# Reshaping a minibinder's interface with RimM

The binder covers a stretch of β-strands and neighboring loops on the bacterial ribosome maturation factor RimM, where hydrophobic side chains lie among charged ones. It is a 63-residue minibinder made of two helices joined by a loop.

Target sequence: MRCHRLKLGKPIHPIAKVTAISGFNGDVRLKPLSRYFDEYIGGVGLTIGSNPENSKSVSIQFVTGQGKRRRFKFHGINTQKTAEDIVGKTVYVETSNDANINMISKNLIDYKVVNELGDFIGNLIDVMWLPNNDAYIINNGEKEFLIPIIPEVIKCLDHKEQKIIIKMMDGLLD

Starting binder: GSSEAMLRMLAFLGEALEFAMKEIREDKNDDEFTEKEDKEDLAMYQRRADIIKKQYARIKAKN

Backbone model:
């Protein structure tokens, strides 16, 4: 799929929500917001806040437990009180321009969707994150339709022109 | 691509939506901060599942 004529700014993606404190030493519970959560949560480039513009750098010190019962300890969040201050906030990751998570960025909303000939198809109104596949949600002015994000369908993501090139198929739009 | 490939891909997407809705329903205990978001997600997923069924039927009818 990848169209490498793309130049991104600093791509920033939500990957988790802080849902609860756990214990007295600063541990919290996280709800994953992305299928890429496990790839990024233990690394660098993480921030936490109410939105990407109002967020602060963080990193994981350690994780205890397994699966959905994991507890996450961030560096510098060492007490129940300071953990309470981040409940309800979102964890974001800053990635490289070529990272696969960029294909599912909410920053793509409002991009033009065109066919391989350049004909207008619609506008991207949402990116939907699903366990086994993600989807673009597109509105053509009359109706909403869904396109799976797979190489057979998504031909190019052009951030410079803010457009997505897709391969159209019979019956998709009528 | 063939209509068979698109129909298969739409079926995968519909199954993924049904799975996502099931996960929300099964994982809703004890986390009050996400309860409103879960309700909104379920409604959105159901609406989009209905759209996919229409897409599937339309493509199948034309092929």
């Amino acid at each position: 799929m990848r169209c490498h004529r793309l130049k991104l700014g600093k791509p920033i993606h939500p990957i988790a929500k802080v849902t609860a404190i756990s214990g007295f030493n600063g541990d919290v519970r996280l709800k994953p917001l992305s299928r890429y959560f496990d790839e990024y949560i233990g690394g660098v480039g993480l921030t936490i806040g109410s939105n990407p513009e109002n967020s602060k750098s963080v990193s994981i010190q350690f994780v205890t437990g397994q699966g959905k019962r994991r507890r996450f300890k961030f560096h510098g969040i060492n007490t129940q009180k300071t953990a309470e201050d981040i409940v309800g906030k979102t964890v974001y990751v800053e990635t490289s321009n070529d990272a696969n998570i960029n294909m599912i960025s909410k920053n793509l909303i409002d991009y033009k969707v065109v066919n391989e000939l350049g004909d207008f198809i619609g506008n991207l109104i949402d990116v939907m994150w699903l366990p086994n596949n993600d989807a673009y949600i597109i509105n053509n002015g009359e109706k909403e339709f869904l396109i799976p994000i797979i190489p057979e369908v998504i031909k190019c993501l052009d951030h410079k022109e803010q457009k997505i090139i897709i391969k159209m198929m019979d019956g998709l739009l009528d | 691509g063939s209509s068979e490939a698109m129909l298969r891909m739409l079926a995968f997407l519909g199954e993924a939506l049904e799975f996502a809705m099931k996960e929300i329903r099964e994982d809703k205990n004890d986390d009050e901060f996400t309860e409103k978001e879960d309700k909104e997600d379920l409604a959105m997923y159901q609406r989009r599942a209905d759209i996919i069924k229409k897409q599937y039927a339309r493509i199948k009818a034309k092929n």

All structures here are modeled, so read every effect on binding as a prediction rather than a measurement. Each mutant is made from and compared with the best design so far, the incumbent. Substitutions are always in the binder.

## 1. Leu13 to Lys

Leu13, in the first helix, rests against the target's Ala135, Leu146 and Pro148. With lysine here, predicted binding gets far worse. The mutant cannot be placed reliably on RimM, so its contacts are unknown, but burying a charge in this nonpolar patch is probably costly.

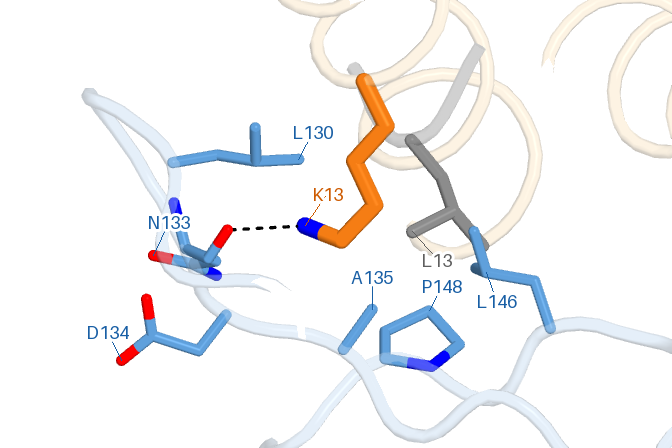
Leu13 to Lys, with the old side chain gray, the new one orange, and target residues including Ala135, Leu146 and Pro148 blue. Here and below, any dashes link polar atoms that lie close in one sampled model; the text follows the consensus of the predictions, so the two can differ.

## 2. Gln55 to Val

Gln55, in the second helix, touches the target's Phe145 and hydrogen-bonds to its backbone at Leu146. The modeled interaction suffers badly with valine. The new side chain meets the target's Leu172, while the binder's Arg58 and Ile59 lose their hold on that residue. Valine is short and has no polar group, so it probably cannot satisfy the exposed target backbone.

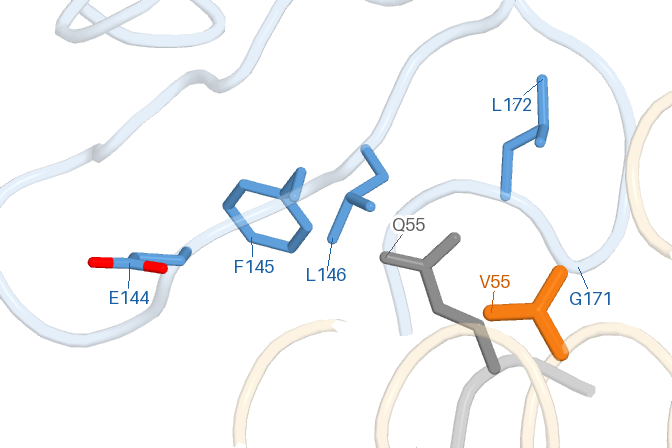
Gln55 to Val, near the target's Phe145, Leu146 and Leu172.

## 3. Arg48 to His

Arg48, in the second helix, lies against the target's Met128 and Ile137 and forms salt bridges with its Asp126 and Glu144. Set against the incumbent, the histidine mutant is a weaker predicted binder. His48 keeps the hydrophobic contacts, but the salt bridges vanish and the binder shifts. Histidine likely lacks the reach and charge this acidic spot favors.

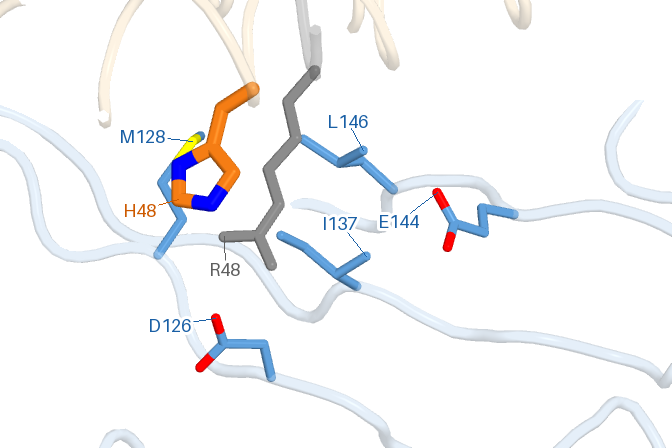
Arg48 to His, with the target's Asp126, Met128, Ile137 and Glu144.

## 4. Gln55 to Lys

The incumbent still has Gln55, beside the target's Phe145 and bonded to its Leu146 backbone. When it comes to lysine, computed binding stays about where it was. The binder shifts, and Lys55 hydrogen-bonds to the target's Leu172 backbone instead. Together with the valine result, this suggests that the position needs a long hydrogen-bond donor, though its partner can vary.

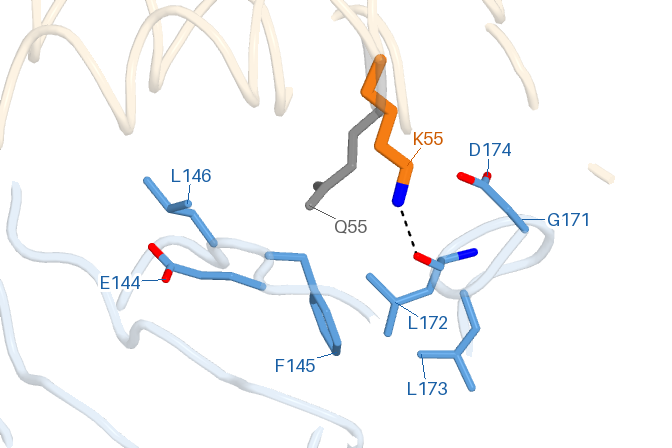
Gln55 to Lys, with the target's Phe145, Leu146 and Leu172.

## 5. Arg47 to Lys

Arg47, in the second helix, forms a salt bridge with the target's Glu144. The predicted interaction benefits from lysine, and this mutant becomes the incumbent. Lys47 keeps the bridge, while its neighbor Arg48 releases Glu144. Farther off, the binder's Lys28, Asp31 and Phe33 gain contacts with the target's Arg69, Arg29 and Ala20, respectively. These may account for the gain, which the local contact does not explain.

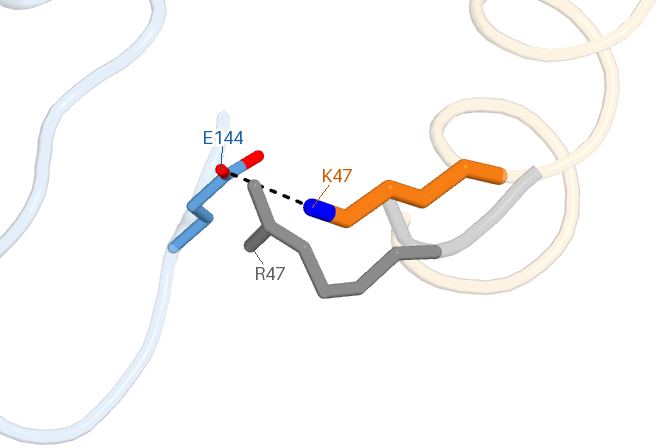
Arg47 to Lys, beside the target's Glu144.

## 6. Ala16 to Gln

Ala16, in the first helix, touches the target's Leu130. The glutamine mutant is a stronger predicted binder than the incumbent and replaces it, carrying Lys47 along. Gln16 still meets Leu130, and the binder's Glu37 gains a hydrogen bond to the target's Thr19. A longer side chain may cover the leucine more fully.

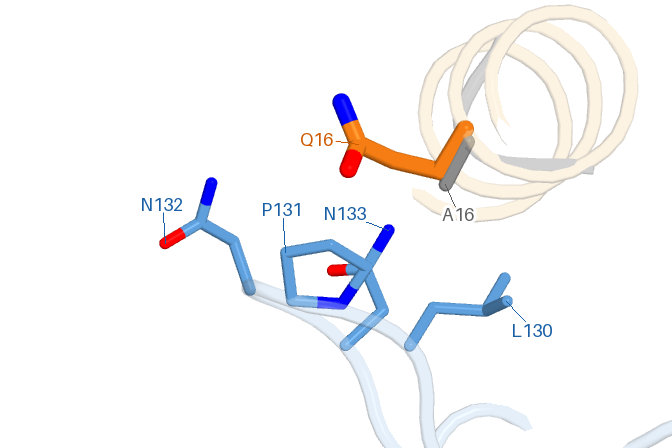
Ala16 to Gln, near the target's Leu130, Pro131, Asn132 and Asn133.

## 7. Met9 to Trp

Met9, in the first helix, sits on the target's Pro148 and Ile150. With tryptophan, predicted binding is essentially unchanged, so methionine stays. Trp9 hydrogen-bonds to the target's Asn133 and spreads over its Ala135, Leu146, Ile147 and Pro148. However, the binder's Ser2, Ala5 and Met6 lose contacts, which may cancel what the larger ring adds.

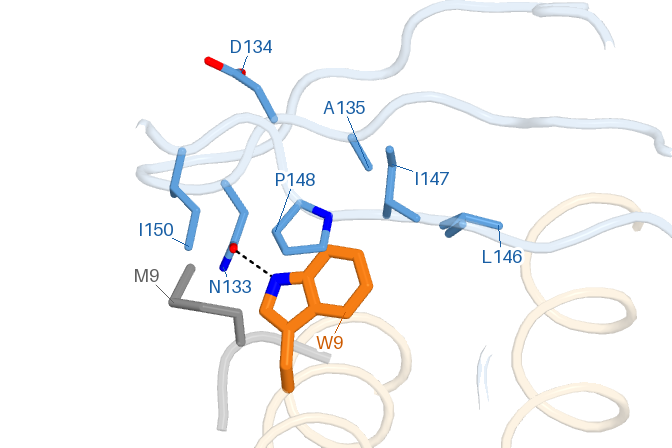
Met9 to Trp, with the target's Asn133, Ala135, Pro148 and Ile150.

## 8. Asn29 to Gly

Asn29, in the loop, only grazes the target's Arg69. The modeled interaction is largely unaffected by glycine. Gly29 remains at the fringe of the target's Lys68 and Arg69, suggesting that the asparagine side chain contributes little.

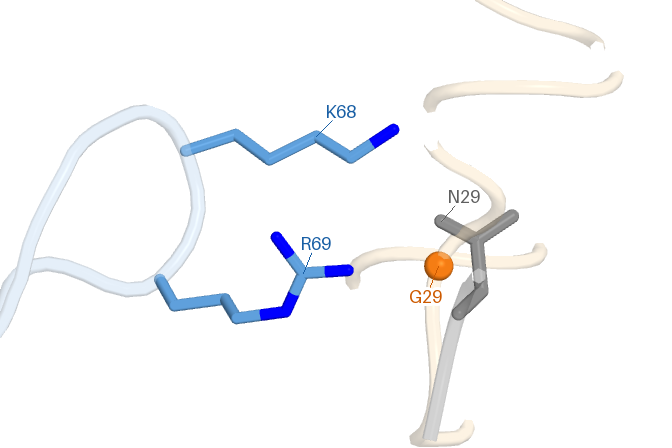
Asn29 to Gly, near the target's Lys68 and Arg69.

## 9. Phe33 to Leu

Phe33, early in the second helix, leans on the target's Ala20. The leucine mutant is predicted to bind about as well as the incumbent. Leu33 settles against the target's Thr19 and Arg29, so an aromatic ring seems unnecessary here.

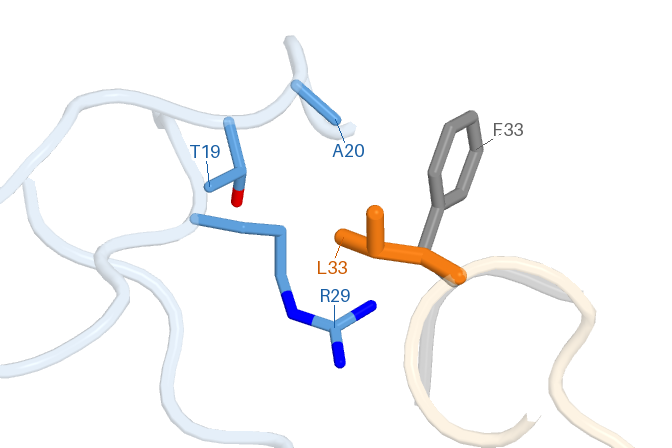
Phe33 to Leu, with the target's Thr19, Ala20 and Arg29.

## 10. Asp27 to Arg

Asp27, in the loop, makes only glancing contact with the target's Lys68 and Arg69. With arginine, computed binding gets much worse. The binder adopts a different pose, in which Arg27 has no consistent partner. Repulsion from the basic target loop is a plausible cause, though the faint original contacts do not explain so large a loss.

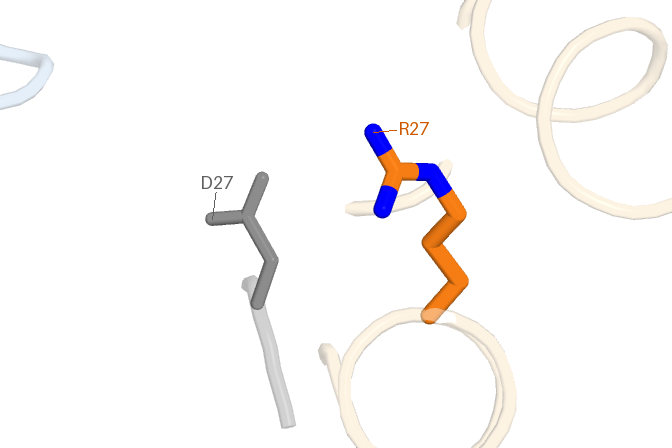
Asp27 to Arg, with the old binder laid onto the new pose and no target residue near enough to draw.

## 11. Gln16 to Met

Gln16 lies against the target's Leu130. The predicted interaction is little affected by methionine, and glutamine is retained. Met16 touches the target's Leu130 and Pro131, while the binder's Leu13 parts from the target's Ala135. Since methionine can stand in for glutamine, the advantage over alanine probably comes from length more than polarity.

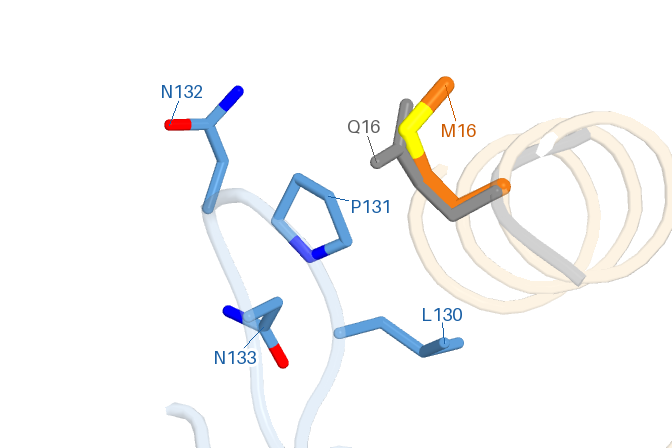
Gln16 to Met, beside the target's Leu130 and Pro131.

## 12. Thr34 to Gln

Thr34, in the second helix, hydrogen-bonds to the target's Arg29. Set against the incumbent, the glutamine mutant is a roughly equivalent binder in the model. Gln34 gives up that bond and rests on the target's Lys68, apparently an even trade.

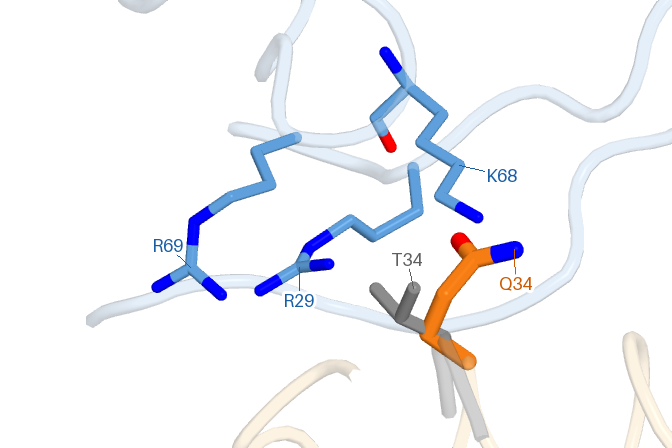
Thr34 to Gln, with the target's Arg29, Lys68 and Arg69.

## 13. Asp31 to Trp

Asp31, in the loop, forms a salt bridge with the target's Arg29. When it comes to tryptophan, predicted binding gets worse. Trp31 lies against the target's Thr19, Leu30 and Lys31, but the bridge is gone and the binder's Phe33, Thr34 and Glu37 lose contacts. Despite gains elsewhere, the bulky ring seems a poor exchange for this mostly polar network.

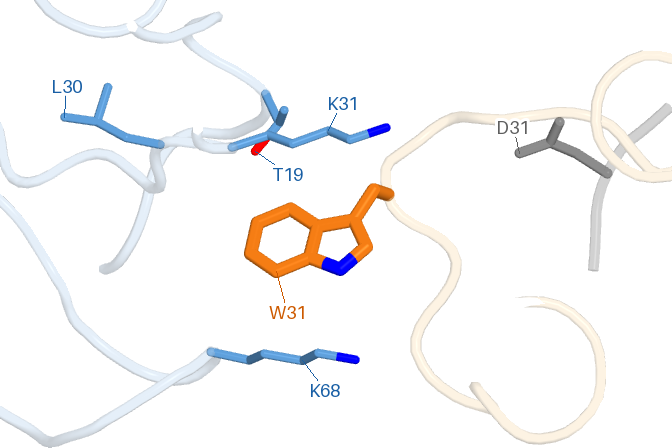
Asp31 to Trp, with the old binder laid onto the new pose, near the target's Thr19, Leu30 and Lys31.

## 14. Leu13 to Val

In the incumbent, Leu13 nestles against the target's Asn133, Ala135 and Pro148. The computed interaction is about the same with valine. Of those partners, Val13 keeps only Asn133. Given the lysine result, staying nonpolar appears to matter more here than filling the whole space.

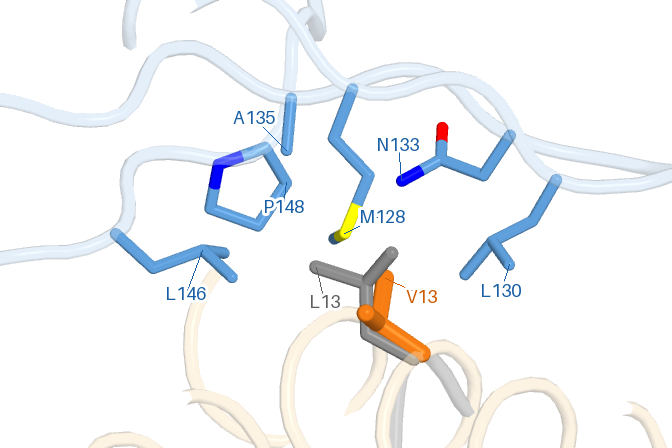
Leu13 to Val, with the target's Asn133, Ala135 and Pro148.

## 15. Leu10 to Met

Leu10, in the first helix, contacts the target's Pro148. The methionine mutant is predicted to bind on a par with the incumbent. Met10 merely brushes the target's Leu146 and Leu172, while the binder's Arg48 gains contact with the target's Met128 and Leu146, possibly in compensation.

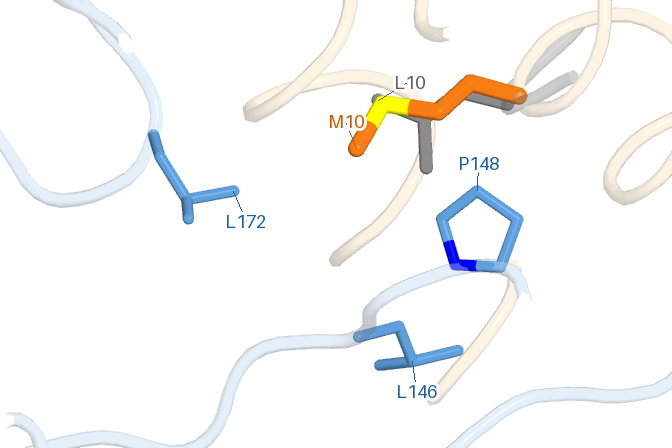
Leu10 to Met, near the target's Leu146, Pro148 and Leu172.

## 16. Asp38 to His

Asp38, in the second helix, forms a salt bridge with the target's Lys68. With histidine, modeled binding gets worse. His38 finds no lasting partner, and the binder's Glu37 loses its hydrogen bond to the target's Thr19. The missing negative charge is the likely cause.

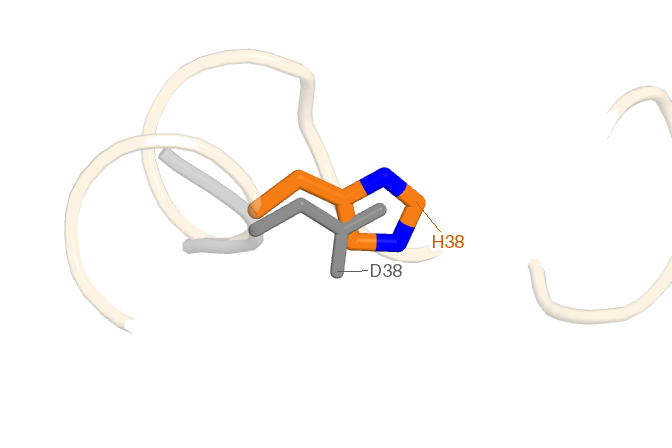
Asp38 to His, with the old binder laid onto the new pose and no target residue near enough to draw.

## What the predictions favor

The best design carries two substitutions, Arg47 to Lys and Ala16 to Gln, and is predicted to bind far better than the starting binder.

Final binder: GSSEAMLRMLAFLGEQLEFAMKEIREDKNDDEFTEKEDKEDLAMYQKRADIIKKQYARIKAKN

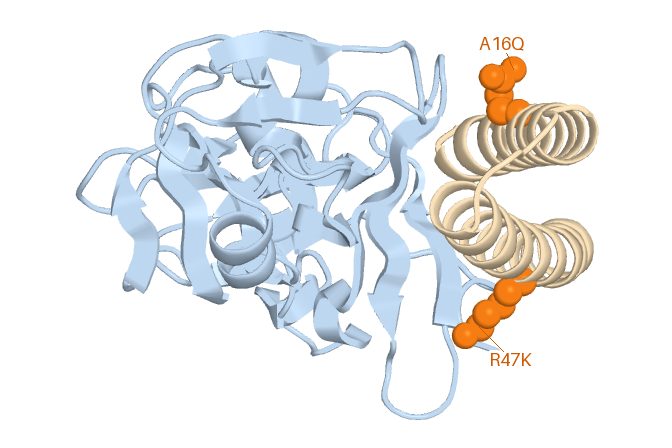
The final complex, with RimM pale blue, the binder pale orange and the side chains that differ from the start as orange spheres.

The predictions favor a hydrophobic face on the first helix, where Met6, Met9, Leu10, Leu13 and Leu17 cover the target from Met128 and Leu130 across to Pro148 and Met169. Binder positions 9, 10 and 13 tolerate the other nonpolar side chains tried, and position 16 prefers a long residue, glutamine or methionine, to alanine.

On the second helix, the models favor lysine over arginine at position 47, opposite the target's Glu144, and arginine over histidine at 48, opposite its Asp126. Position 55 does best with a long donor that reaches the target backbone. In and after the loop, aspartates at binder positions 27, 31 and 38 suit the basic surface formed by the target's Arg29, Lys68 and Arg69.

The substitutions to avoid, by these predictions, put a positive charge at binder position 13 or 27, place a short nonpolar residue at 55, or remove the charges that form salt bridges at 31, 38 and 48.